Biochemist: The target is the CRISPR type III-B/RAMP module-associated protein Cmr5, from Bacillota.

Target sequence: MENKRKIDEYIPKAINSLSKNKKIVINGEIKSGFAGQIATFSVAVSTGSLLSAVAFFSEKKQSAVERQELMNVIYEIITGESASGNDTNNSKAVLLSYVKKKYEQTHSQKGDVGSLLDYGQLQQDILNAAIAVKLAINFFPKEKNKGENGR

Starting minibinder: SRKKTDDELVEIYGGAAREPAKTVDAALQAREKGESTPEIEAAFQAALARLREVSQELLDYIKNH

Modelled complex:
């Protein structure tokens, strides 16, 4: 029940974050590769770890804009803070920094049950935010693109 | 030695995960279209194994630094 409530809470935040994201929503339309990145991220978290999945999705290549912006959208949903912070440094890996700090807090406290539960809750919150983003993309028309290449 | 920056971790471990993540993405798309094959599923499982390896390498780095 708590996860369903979190997803329901996150959907309006996801819509708001997406509507303001000029790199994912272009001319009111969602880029065709974005939905695939959501599913891939969730698999990467489940298969490996939250920290490694966020690190991969924070890659700063031009071909990785959808991955980077998914991390920014999730950060905004989870924290309520803008990923850009009114500067243009889009190369900052804000979600990675946030998750790494939380992971290190767990590690430095040597099995503190409270810190372990907090990190596990963060992972679940991020996965719930990804679900909310997947649902929120249905509020936008998809880019009409015959012959699109790759994802 | 020096502790790696977030940018360096992304470059190393994000780079290592790039190809297996592309394979995962392709396999998930094939499933959604009803076009998956045993060969695609085998590639998907191999890609998952590589993602686990990359993840463990990163976590080992963090634990030792």
């Amino acid at each position: 029940m708590e996860n369903k409530r979190k997803i329901d809470e996150y959907i309006p935040k996801a819509i708001n974050s997406l509507s303001k994201n000029k790199k994912i929503v272009i001319n009111g339309e969602i880029k065709s590769g974005f939905a695939g990145q959501i599913a891939t991220f969730s698999v990467a978290v489940s298969t490996g770890s939250l920290l490694s999945a966020v690190a991969f999705f924070s890659e700063k290549k031009q071909s990785a804009v959808e991955r980077q912006e998914l991390m920014n959208v999730i950060y905004e949903i989870i924290t309520g803070e803008s990923a850009s912070g009114n500067d243009t440094n889009n190369s900052k890996a804000v979600l990675l920094s946030y998750v790494k700090k939380k992971y290190e807090q767990t590690h430095s406290q040597k099995g503190d049950v409270g810190s372990l539960l907090d990190y596990g809750q963060l992972q679940q919150d991020i996965l719930n935010a990804a679900i909310a983003v997947k649902l929120a993309i249905n509020f936008f028309p998809k880019e009409k693109n015959k012959g699109e290449n790759g994802r | 030695s020096r502790k790696k920056t977030d940018d360096e971790l992304v470059e190393i471990y994000g780079g290592a995960a790039r190809e297996p993540a592309k394979t995962v993405d392709a396999a998930l798309q094939a499933r959604e279209k009803g076009e998956s094959t045993p060969e695609i599923e085998a590639a998907f499982q191999a890609a998952l194994a590589r993602l686990r390896e990359v993840s463990q390498e990163l976590l080992d780095y963090i634990k030792n630094h």

Structural biologist: Every structure and outcome here is a prediction, and none rests on a binding measurement.

Biochemist: What does D6L do to the starting design, our first reference?

Structural biologist: Asp6, in the binder's first helix, touches the target's Leu96, hydrogen-bonds to Ser97 and forms a salt bridge with Lys100. Leucine is expected to hurt greatly. The variant has no reliable placement, perhaps because a hydrocarbon side chain can make neither polar interaction.

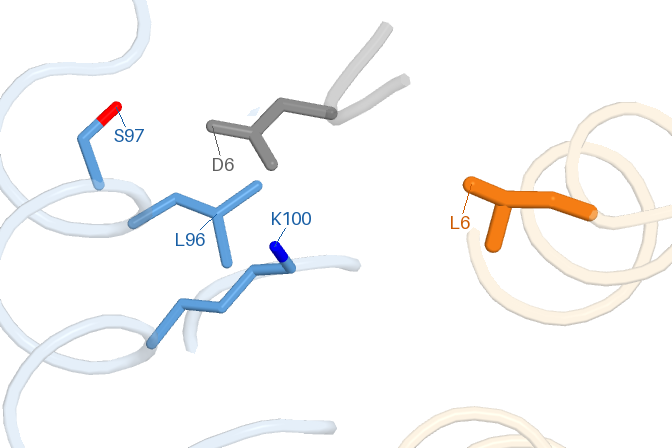
D6L laid onto the reference pose near the target's Leu96, Ser97 and Lys100, with the old side chain gray, the new one orange and target residues blue. These views use one predicted model apiece and draw its polar contacts as dashes; a bond that most other predictions lack is treated as absent in the text.

Biochemist: And L58Q, in the second helix?

Structural biologist: Leu58 rests against the target's Leu51 and Ser52. By the score, glutamine is inferior. It hydrogen-bonds to the target's Ser49 instead, and the binder shifts, its Asp6 losing the target's Leu96 and Ser97. The new bond probably fails to repay the lost nonpolar contact.

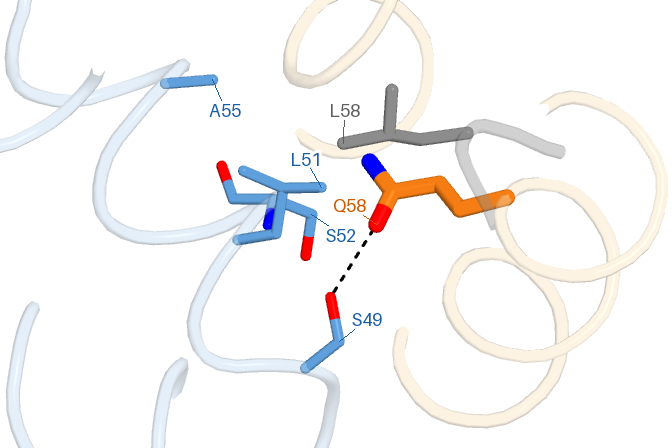
L58Q with the target's Ser49, Leu51, Ser52 and Ala55.

Biochemist: What about L9F?

Structural biologist: Leu9, in the first helix, lies against the target's Lys100. This substitution is expected to hurt. The ring keeps that contact and also reaches the target's Leu51, Ala55 and Leu96, so the contacts alone don't explain the result.

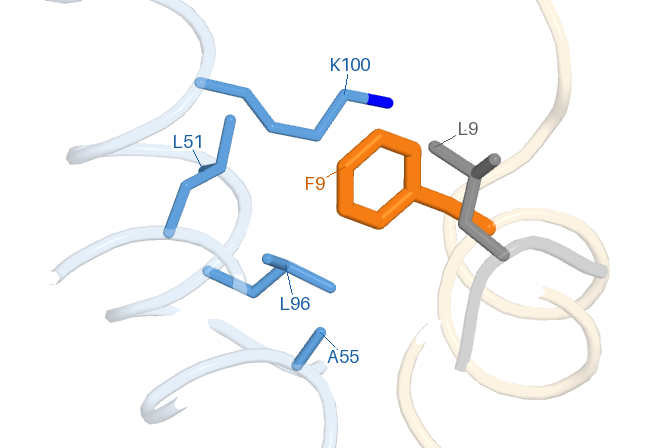
L9F with the target's Leu51, Ala55, Leu96 and Lys100.

Biochemist: How does D7F fare?

Structural biologist: The binder's Asp7 forms a salt bridge with the target's Lys60. The variant is far inferior by the score, and its position on the target becomes uncertain. Losing the charge pair is a plausible cause, though the ring's bulk could also matter.

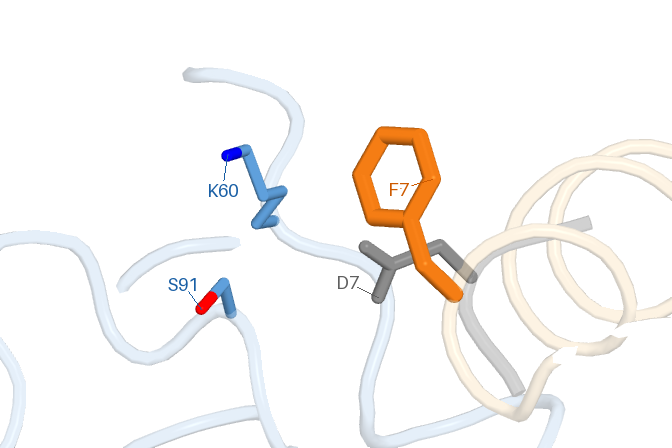
D7F with the target's Lys60 and Ser91.

Biochemist: Further along that helix, what happens with A17M?

Structural biologist: Ala17 touches the target's Phe56. Methionine is expected to hurt, although it keeps Phe56 and adds the target's Ser52. I suspect the space suits a small side chain.

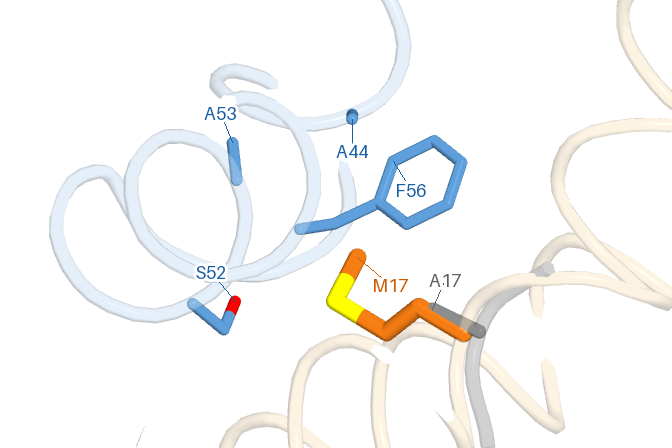
A17M with the target's Ala44, Ser52, Ala53 and Phe56.

Biochemist: And V10W?

Structural biologist: The binder's Val10 nestles against the target's Ala55, Ser58 and Glu59. The score puts tryptophan far below the reference. No dependable complex emerges, which suggests the large ring cannot fit where valine does.

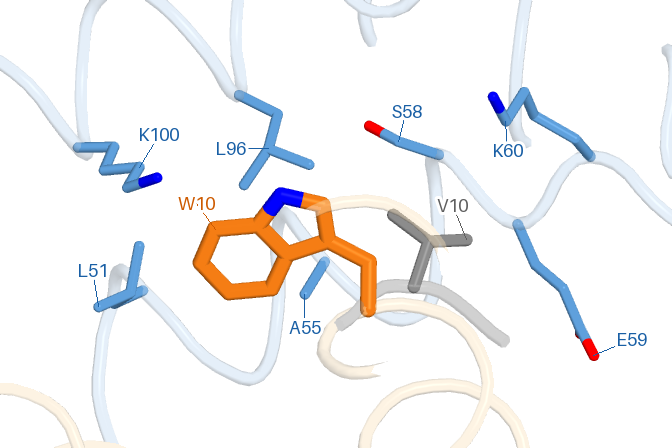
V10W with the target's Leu51, Ala55, Ser58, Glu59, Lys60, Leu96 and Lys100.

Biochemist: What does D6T give?

Structural biologist: It replaces the aspartate that meets the target's Leu96, Ser97 and Lys100, and is expected to hurt badly. The binder's placement is again unreliable. Threonine can hydrogen-bond but, like leucine, is uncharged, so the salt bridge may be what matters.

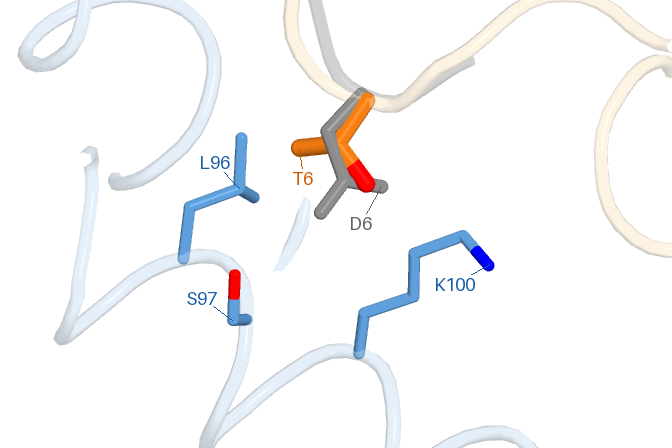
D6T with the target's Leu96, Ser97 and Lys100.

Biochemist: How about L9W?

Structural biologist: Here the leucine beside the target's Lys100 becomes tryptophan, and the variant is greatly inferior by the score. It has no trustworthy pose. With phenylalanine also unfavorable, the penalty seems to grow with ring size.

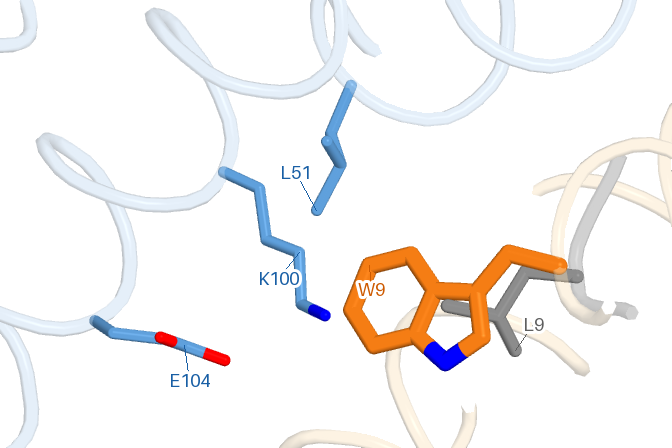
L9W with the target's Leu51, Lys100 and Glu104.

Biochemist: What does A21N do?

Structural biologist: Ala21, in the first helix, touches the target's Phe56. Asparagine is expected to help greatly, and this variant becomes the reference. The new side chain contacts the target's Thr40 instead, while the binder's Asp6 loses its hydrogen bond to the target's Ser97. Longer reach may be useful here, but the contacts hardly explain so large a gain.

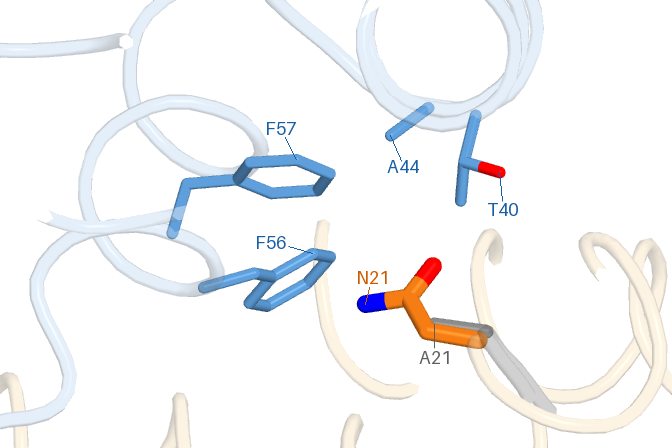
A21N with the target's Thr40, Ala44, Phe56 and Phe57.

Biochemist: With Asn21 in place, what about H65N?

Structural biologist: His65, the binder's last residue, has no lasting contact with the target. The score is essentially unchanged, so the reference keeps histidine. Asparagine makes no steady contact either, which probably explains the indifference, despite small contact gains elsewhere.

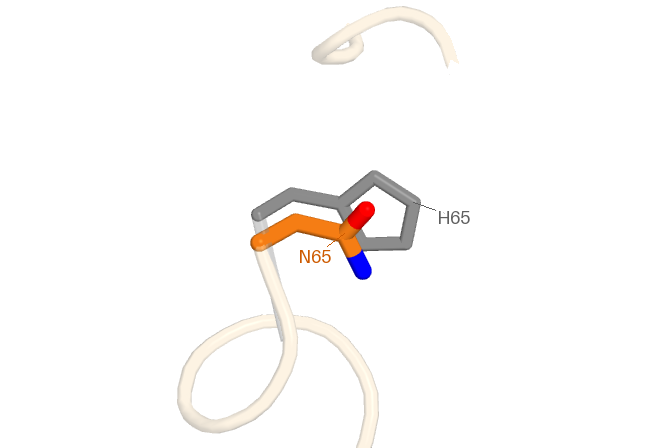
H65N, with no target residue near enough to be drawn.

Biochemist: And V54Y?

Structural biologist: Val54, in the second helix, lies against the target's Phe56. Tyrosine is superior by the score and joins Asn21 in the reference. It keeps the same partner, and an aromatic ring may cover Phe56 more fully than valine can. Elsewhere, the binder's Asp6 regains its bond to the target's Ser97 but leaves Leu96.

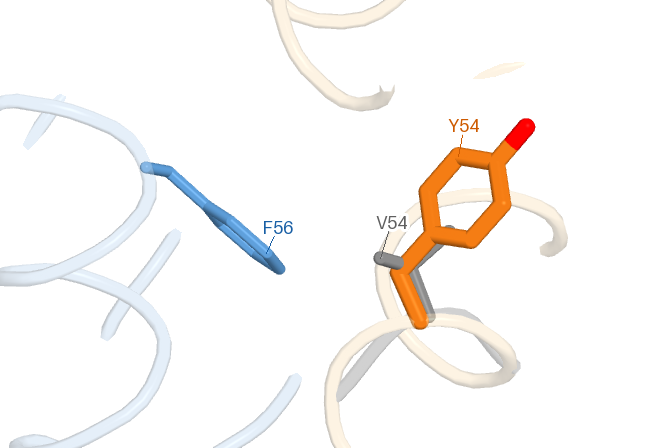
V54Y with the target's Phe56.

Biochemist: How does A17M behave on this background?

Structural biologist: The binder's Ala17 still touches the target's Phe56. This time methionine is expected to hurt severely, and the pose is uncertain. The binder's Asn21 and Tyr54 may leave even less room nearby, though their effects can't be separated.

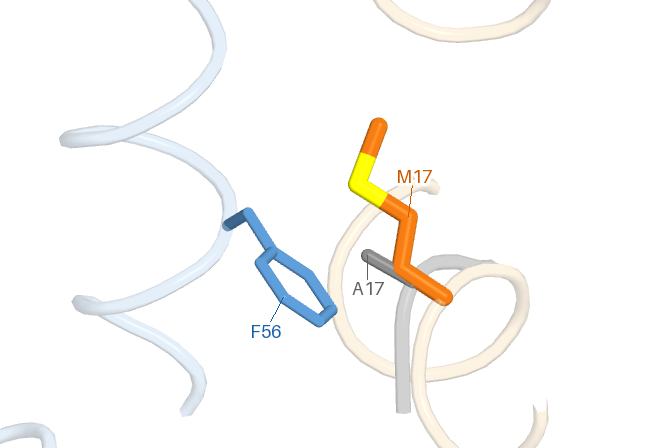
A17M with the target's Phe56.

Biochemist: What about V24S?

Structural biologist: In the starting design, the first helix's Val24 sits against the target's Thr40 and Val43, and it still does. By the score, serine is far inferior. The binder finds no convincing placement, probably because a small polar group cannot replace valine's nonpolar surface.

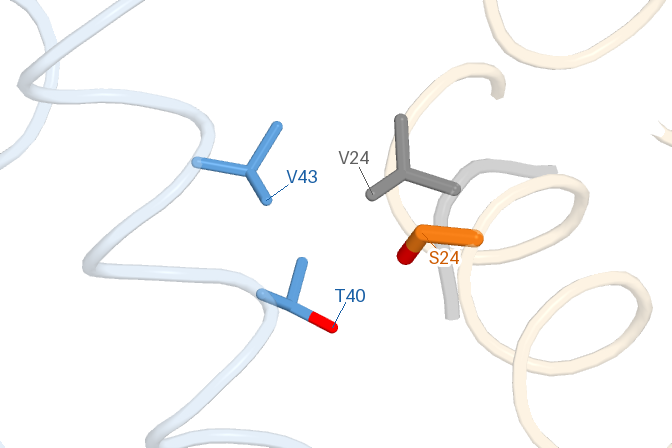
V24S laid onto the reference pose, with the target's Thr40 and Val43.

Biochemist: And A17E?

Structural biologist: This replaces the alanine next to the target's Phe56 with glutamate, and is expected to hurt a great deal. No reliable arrangement is predicted. Like methionine, glutamate may be too long, and burying its charge could add to the cost.

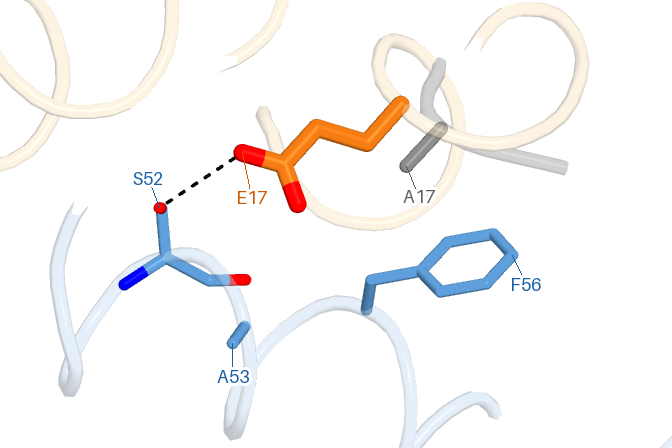
A17E with the target's Ser52, Ala53 and Phe56.

Biochemist: What happens with N21M?

Structural biologist: The binder's Asn21 touches the target's Thr40. Methionine proves superior by the score and is carried forward with Tyr54. It contacts the target's Ala44, Phe56 and Phe57, a nonpolar patch that plausibly suits a long, flexible, hydrophobic side chain. The first helix adjusts too: Gly15 gains a backbone hydrogen bond to the target's Glu59, and Arg18 meets the target's Phe56 as Tyr13 and Ala17 leave it. The binder's Leu9 also loses the target's Lys100.

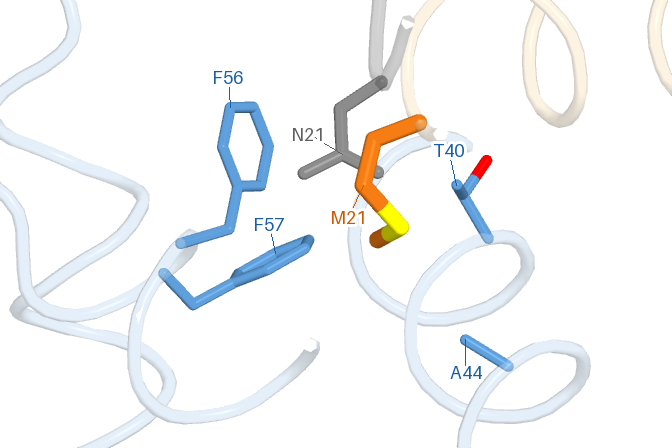
N21M with the target's Thr40, Ala44, Phe56 and Phe57.

Biochemist: And L51F?

Structural biologist: The binder's own Leu51, in the second helix, hydrogen-bonds through its backbone to the target's Ser52. Phenylalanine is expected to hurt substantially. Its ring touches the target's Ala44, Thr47, Gly48 and Ser52, but the backbone bond disappears. So do the contacts of the binder's Gly15, Arg18 and Met21 with the target's Glu59, Phe56 and Phe57, respectively. Some other contacts form, yet the ring appears to disturb the fit that came with Met21.

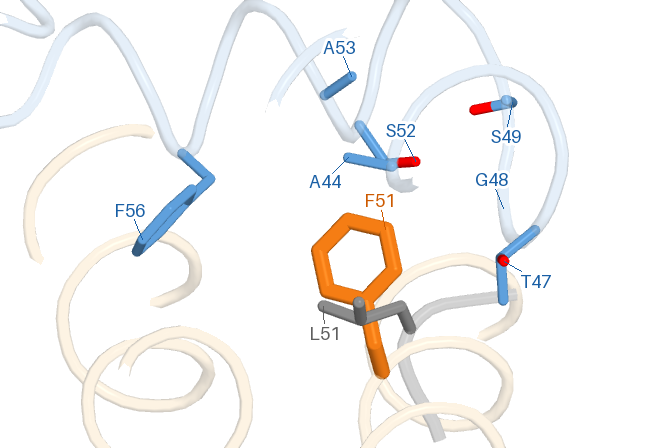
L51F with the target's Ala44, Thr47, Gly48, Ser49, Ser52, Ala53 and Phe56.

Biochemist: Which design comes out best overall?

Structural biologist: The one carrying A21M, reached through asparagine, and V54Y. It is far superior to the start by the score, and its interface is predicted with confidence.

Final sequence: SRKKTDDELVEIYGGAAREPMKTVDAALQAREKGESTPEIEAAFQAALARLREYSQELLDYIKNH

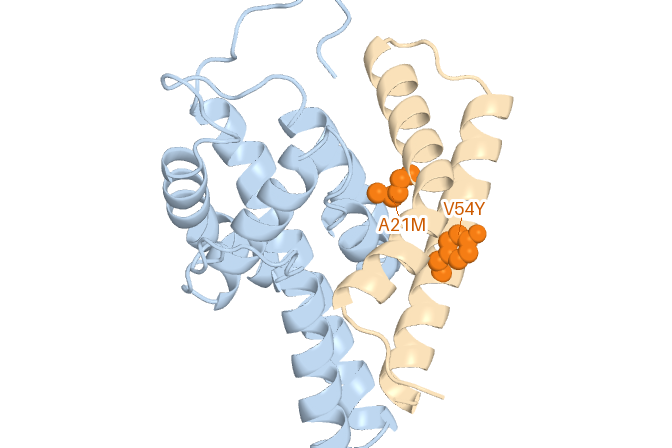
The final complex, with the target pale blue, the binder pale orange and the side chains that differ from the start as orange spheres.

Biochemist: So what does this target want from a binder?

Structural biologist: The predictions favor two helices with a closely fitted nonpolar face, flanked by charge pairs. On the binder, position 21 does best with methionine, reaching the target's Ala44, Phe56 and Phe57. Position 54 prefers tyrosine to valine, although its contact with the target's Phe56 is not evident in the final complex. The binder's Val24, by the target's Thr40, and Leu58, by the target's Leu51, do best left nonpolar.

Aspartate is favored at binder position 6, facing the target's Ser97 and Lys100, and at position 7, which initially pairs with the target's Lys60. The final model also pairs the binder's Arg18 with the target's Glu59, and the binder's Asp25 and Glu32 with the target's Arg151, though no variant tests these.

The predictions argue against aromatic rings at binder positions 9, 10 and 51, and against longer side chains in place of Ala17. Extra contacts alone are no guide, since Phe9, Met17 and Phe51 each touch more of the target and are all expected to hurt.